The target is a DUF357 domain-containing protein from the TACK group.

Target sequence, possibly a single domain: MEADLVRRGLEELIRSIDLELAKTEVRLTAIAEKFGLSSWKELENFFKRGIDNPEIDLAWAEYCYLKDRRESLLKDRERAFQLLSRG

Starting nanobody binder, numbered sequentially rather than by an antibody scheme: EVQLLESGGGEVQPGGSLRLSCAASGFDFFFSMMSWYRQAPGKQREWVSTINARGITNYAESVKGRFTISRDNAKNTLYLQMSSLRAEDTAVYYCAKQRQTENPYVVREADVDYWGQGTLVTVKP

Backbone model:
């Protein structure tokens, strides 16, 4: 039945997005550990302190990429979940 | 809700100057890469300039030396200072939140996350 195929497809998409989210969080955690932070959630405030050195520039660029990617994945996940919940 | 609100467009004589502003809200401006694009009547939209989160800038060849992109993170505002304006600069100018890809040197219209409504710049003959 087409409705069952669509439902299974959306469930598989959500699982794929969750895998990609996990990968981004691993990379964020690696950045946090490099600077002695206990959680990647501390990175925002860490970078806003405005420390200026070349090692932070590279980490900053990676953080910006991962932040944008994570936000995009969360939006896609929410959209897929809303579609899955339709009657 | 993401909003990008452009202002500062208007009519100007050839050789004149204008400063465009874009007020941003609904996202973390501090870590954003931001761009200006423009679209002349009957033409495809084209990239004008980009500024990354660290303030590094890049420009289309057609505007180098005449336009300056800048940002004020305290005010969540993107700027485009335009000088030595020419008739071919007449266009609707769009503020854009540019998605950062894994290759930070690649800037493509297909990678824009959000667009402003645009502000019209007219350079009189």
């Amino acid at each position: 039945m087409e409705a069952d195929l669509v439902r299974r497809g959306l469930e598989e998409l959500i699982r794929s997005i969750d895998l990609e989210l996990a990968k981004t969080e691993v990379r964020l955690t690696a950045i946090a550990e490099k600077f002695g932070l206990s959680s990647w959630k501390e990175l925002e405030n860490f970078f806003k302190r405005g420390i200026d050195n070349p090692e932070i520039d590279l980490a900053w660029a990676e953080y910006c990429y991962l932040k944008d990617r994570r936000e995009s994945l969360l939006k896609d996940r929410e959209r897929a979940f809303q579609l899955l919940s339709r009657g | 809700e993401v909003q990008l609100l452009e202002s500062g467009g208007g009519e100007v004589q050839p050789g004149g100057s204008l400063r465009l502003s874009c007020a941003a809200s609904g996202f973390d401006f501090f870590f954003s890469m931001m761009s200006w694009y423009r679209q002349a009547p009957g033409k495809q939209r084209e990239w004008v300039s980009t500024i990354n989160a660290r303030g590094i800038t890049n420009y289309a060849e057609s505007v180098k030396g005449r336009f300056t992109i800048s940002r004020d993170n305290a005010k969540n505002t993107l700027y485009l200072q335009m000088s030595s304006l020419r008739a071919e600069d007449t266009a609707v100018y769009y503020c854009a939140k540019q998605r950062q890809t894994e290759n930070p040197y690649v800037v493509r219209e297909a990678d824009v996350d959000y667009w402003g409504q645009g502000t019209l710049v007219t350079v009189k003959p």

All structures and binding outcomes here are computed predictions, not laboratory measurements.

Trial 1. Does the binder replacement N52I bring about stronger binding than that of the starting design?

Prediction: Yes, stronger binding is expected. In CDR2, N52 has no steady target contact, whereas isoleucine rests against the target's helical A61, probably a good nonpolar match. Binder F30, R54 and I56 also gain contacts with target F47, I51 and L58, respectively. This variant becomes the running best.

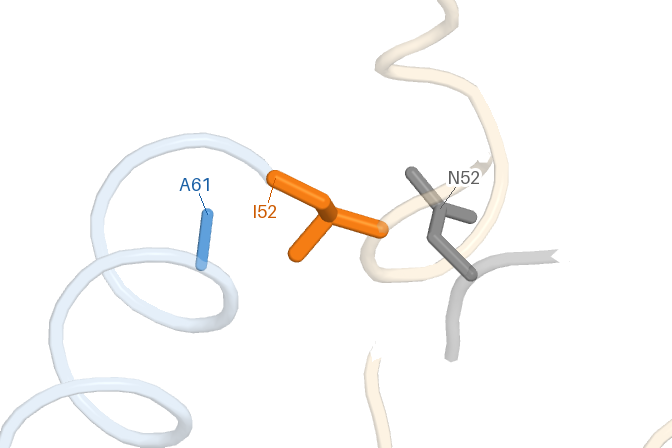
N52I beside target A61, with the old side chain gray, the new one orange and target residues blue. These views use one predicted model apiece and draw its polar contacts as dashes; the discussion ignores those that don't recur across predictions.

Trial 2. Were the binder to carry D28H, how would it fare relative to the running best?

Prediction: Likely far worse. In CDR1, D28 forms a salt bridge with target K67, despite lying near the target's negative E44. With histidine, the binder cannot be placed reliably. Losing the charge pair may be the cause, and D28 stays.

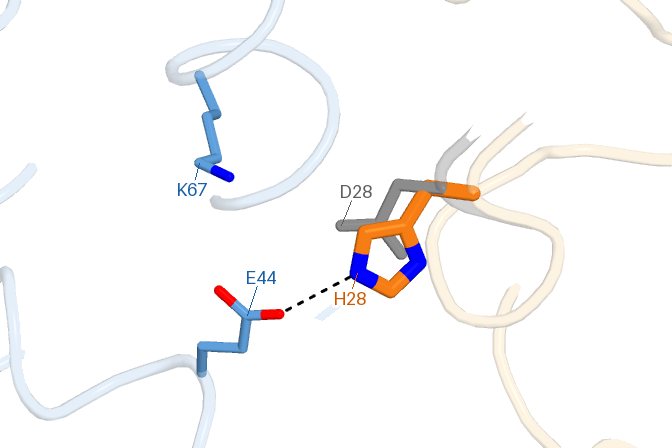
D28H with target E44 and K67.

Trial 3. Is the R54Y variant predicted to be the better binder here?

Prediction: No, predicted far worse. This CDR2 arginine pairs with target D57, lies against target W60 and hydrogen-bonds to the target backbone at I51. The tyrosine variant has no dependable bound structure and is dropped. An aromatic ring apparently cannot stand in for the positive charge.

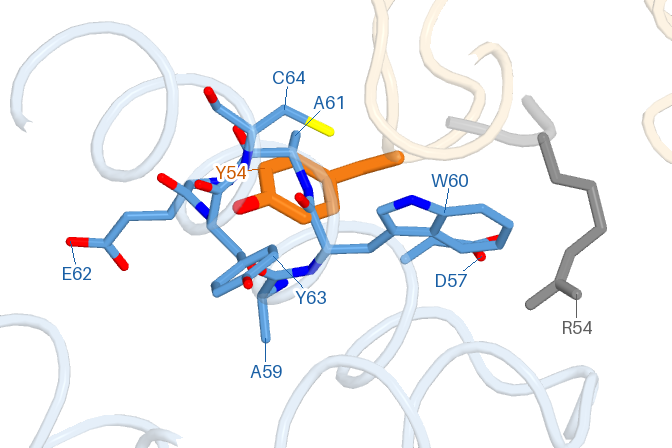
R54Y laid onto the earlier design's pose, near target residues including D57, W60 and A61.

Trial 4. Before F31Y goes on the order sheet, does it hurt binding?

Prediction: Yes, computed binding suffers greatly. F31 in CDR1 nestles among target E44, F47, K48, W60, Y63, C64 and K67. Tyrosine adds only a hydroxyl, yet no trustworthy complex emerges, suggesting a pocket too snug or too nonpolar for it. F31 stays.

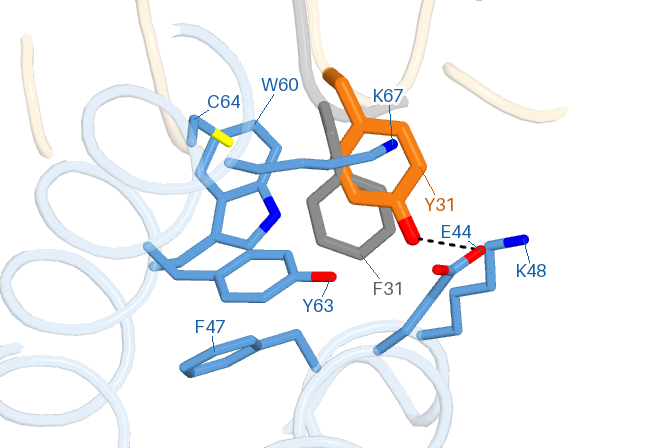
F31Y among target E44, F47, K48, W60, Y63, C64 and K67.

Trial 5. What is the verdict on E102F: tighter, looser or the same binding?

Prediction: Looser, as modelled. E102 in CDR3 makes a salt bridge with target R27 and touches target Y65. The variant's placement is too uncertain to show what phenylalanine does instead. The missing bridge may contribute, and E102 is retained.

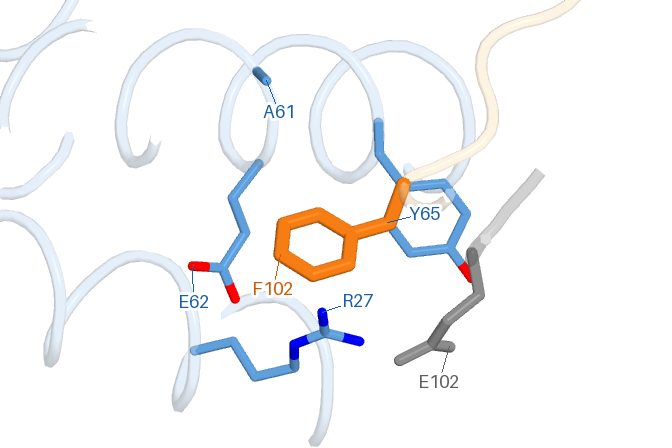
E102F laid onto the earlier design's pose, near target R27, A61, E62 and Y65.

Trial 6. If Q100P were adopted, would it be worth keeping?

Prediction: Yes, predicted binding improves. Q100 in CDR3 touches target Y65 and hydrogen-bonds to the backbone of target A61. Proline gives up that bond and sits against target Y65 and D68. Binder R99 gains a salt bridge with target D68, while binder R54 trades its bridge with target D57 for a hydrogen bond to the backbone of target G50. Binder I52 also reaches target C64. Proline may stiffen the loop in a useful shape, and it joins the running best.

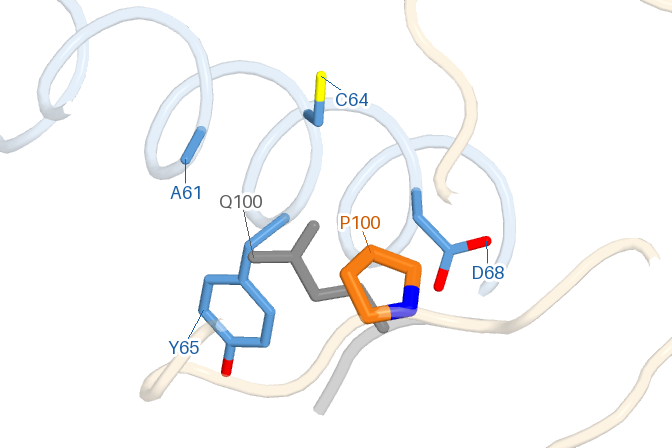
Q100P with target A61, C64, Y65 and D68.

Trial 7. Does G55R bring about stronger binding than that of the running best?

Prediction: Yes, stronger binding is computed. The CDR2 glycine offers a backbone hydrogen bond to target D57, whereas arginine forms a salt bridge with D52 in a target loop. Extra positive charge seems to suit this acidic patch, although binder P104 loses contact with target A61. G55R is carried forward.

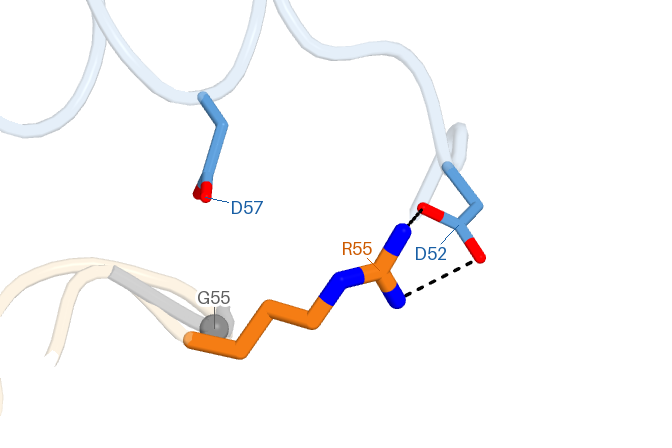
G55R with target D52 and D57.

Trial 8. Were the binder to carry A110S, how would it fare against the target?

Prediction: Likely on par with the running best. Neither alanine nor serine at this CDR3 position touches the target consistently, which probably explains the indifference. The replacement is not kept.

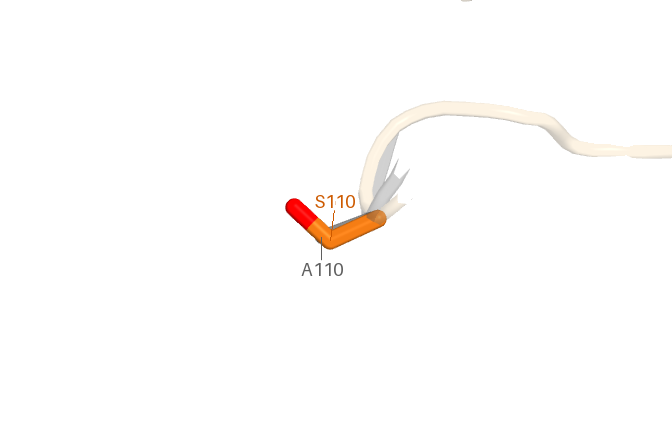
A110S, with no target residue close enough to draw.

Trial 9. Is the E102F variant, now built on a design carrying P100 and R55, predicted to be the better binder?

Prediction: No, predicted comparable. Phenylalanine keeps the contact with target Y65 but forfeits the salt bridge with target R27. Binder R55 gains a backbone hydrogen bond to target D57, and binder P104 again touches target A61, perhaps compensating. E102 stays, but the contrast with trial 5 suggests that a replacement's cost depends on the surrounding design.

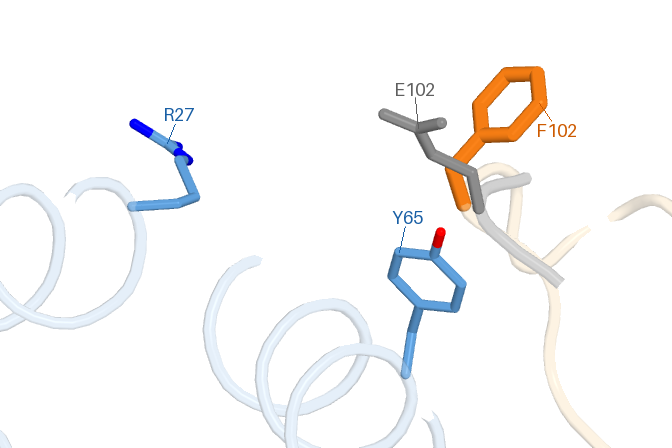
E102F with target R27 and Y65.

Trial 10. Before A53V is ordered, does it hurt binding?

Prediction: Yes, modelled binding suffers. A53 in CDR2 fits against target D57, W60 and A61, and valine loses the last of these. Binder R55 gains a salt bridge with target D57, but binder D28 sits less closely against target K67. The branched side chain may be too bulky here, and alanine stays.

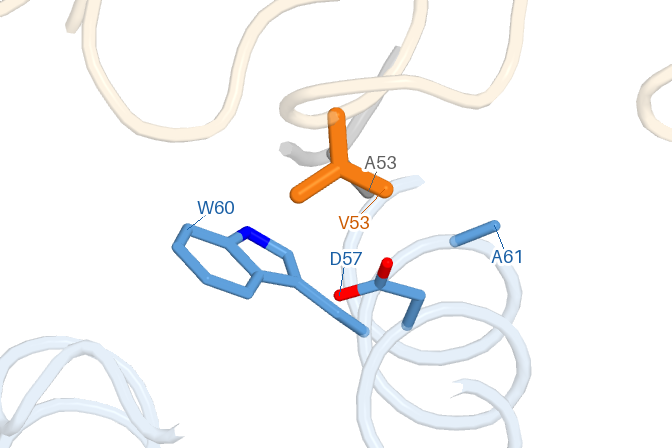
A53V with target D57, W60 and A61.

Trial 11. What is the verdict on F30R: tighter, looser or the same?

Prediction: Much looser, as computed. F30 in CDR1 lies against target F47, K48 and W60. Arginine makes a backbone hydrogen bond to target W60, but loses the aromatic packing and brings positive charge beside target K48. Binder D28 and F31 also lose hold of target K67. Repulsion and poorer packing plausibly combine, and F30 is retained.

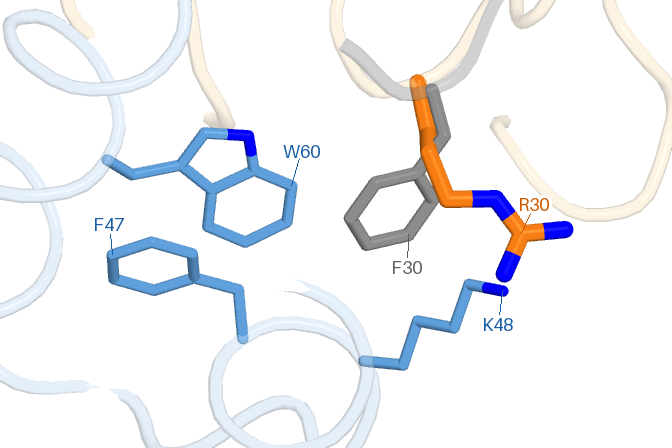
F30R with target F47, K48 and W60.

Trial 12. If P100V were adopted, would it be worth keeping?

Prediction: No, predicted binding declines. Valine touches target C64 and Y65, where proline touches target Y65 and D68, and the salt bridge from binder R99 to target D68 disappears. With both glutamine and valine faring worse, proline's advantage may lie in shaping the loop for that bridge. P100 stays.

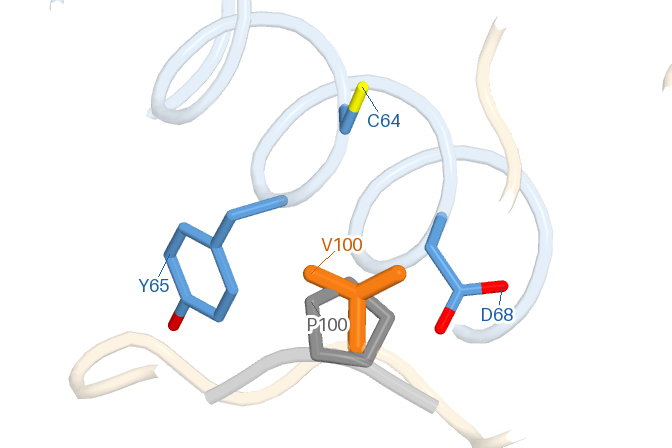
P100V with target C64, Y65 and D68.

Trial 13. Does I52V bring about stronger binding than that of the running best?

Prediction: No, expected binding is about the same. Valine preserves isoleucine's contacts with target A61 and C64, with some packing shifts elsewhere. Either branched nonpolar side chain appears sufficient, and I52 remains.

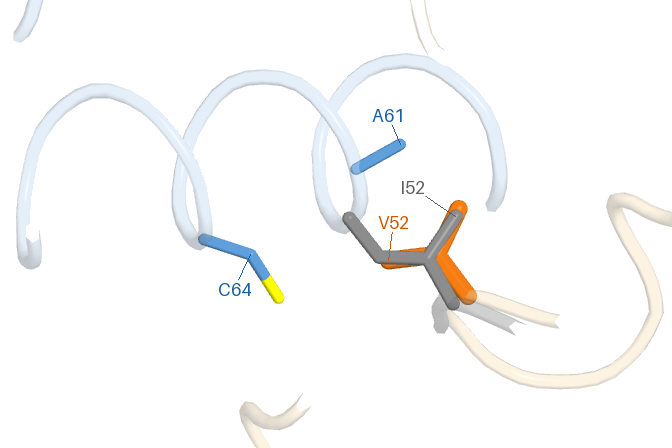
I52V with target A61 and C64.

Trial 14. Were the binder to carry I52N, how would it fare relative to the running best?

Prediction: Likely far worse. Restoring the original asparagine removes the nonpolar side chain that covers target A61 and C64, and no reliable binding arrangement is found. Together with trials 1 and 13, this points to a patch that prefers a hydrophobic partner. I52 is kept.

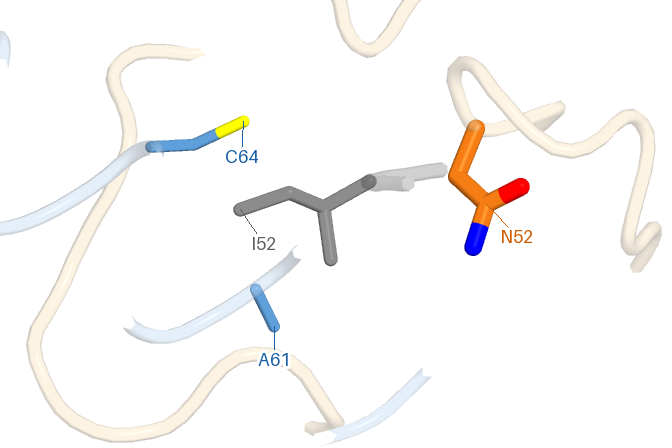
I52N with target A61 and C64.

Trial 15. Is the F31E variant predicted to be the better binder here?

Prediction: No, predicted far worse. Glutamate touches and hydrogen-bonds to target Y63 and pairs with target K67, but abandons most of phenylalanine's pocket and sits near the target's like-charged E44. Binder D28 also loses its bridge to target K67. The new polar contacts apparently cannot repay the lost aromatic packing, so F31 stays.

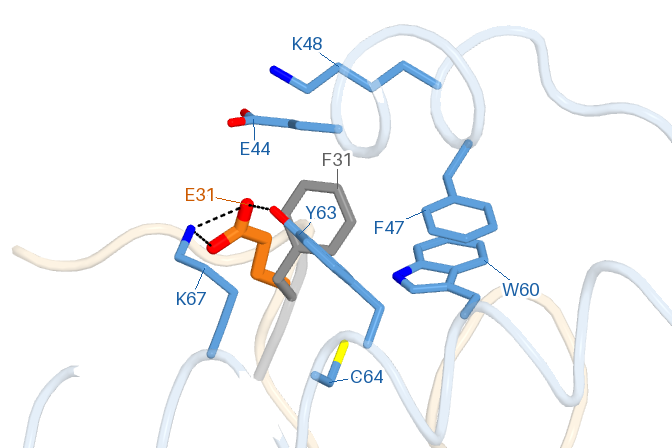
F31E among target E44, F47, K48, W60, Y63, C64 and K67.

Trial 16. Before A53N goes on the order sheet, does it hurt binding?

Prediction: Yes, computed binding suffers. Asparagine keeps alanine's contacts with target D57 and W60 and adds a hydrogen bond to the former, but loses target A61. Despite polar gains elsewhere, binder I52 parts from target C64, and binder R54 from target D52. As with valine, extra bulk probably displaces the loop, and A53 is retained.

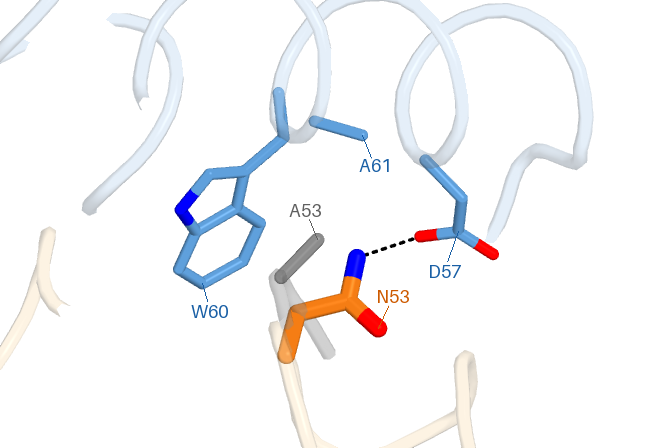
A53N with target D57, W60 and A61.

The overall best design carries N52I, G55R and Q100P. It is predicted to bind far better than the starting design, with a confidently modelled interface.

Final sequence: EVQLLESGGGEVQPGGSLRLSCAASGFDFFFSMMSWYRQAPGKQREWVSTIIARRITNYAESVKGRFTISRDNAKNTLYLQMSSLRAEDTAVYYCAKQRPTENPYVVREADVDYWGQGTLVTVKP

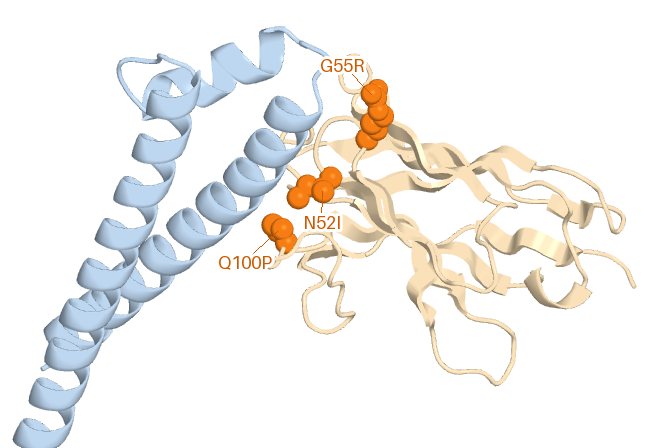
The whole final complex, with the target pale blue, the binder pale orange and side chains that differ from the start as orange spheres.

Against this target, the predictions favor a nonpolar core bordered by complementary charges. In CDR1, that means phenylalanines at binder positions 30 and 31 against the surface around target F47 and W60, with binder D28 facing target K67. In CDR2, they favor isoleucine or valine at 52 over target A61 and C64, a small alanine at 53, and arginines at 54 and 55 near the target's acidic D52 and D57. In CDR3, they favor proline at 100 against target Y65 and D68, with binder R99 bridging to the latter.

Binder position 110 tolerates serine, while the need for binder E102 depends on context. The predictions argue against adding a hydroxyl or charge at binder position 31, positive charge at 30, polarity at 52 or bulk at 53, and against removing the charges at 28 and 54.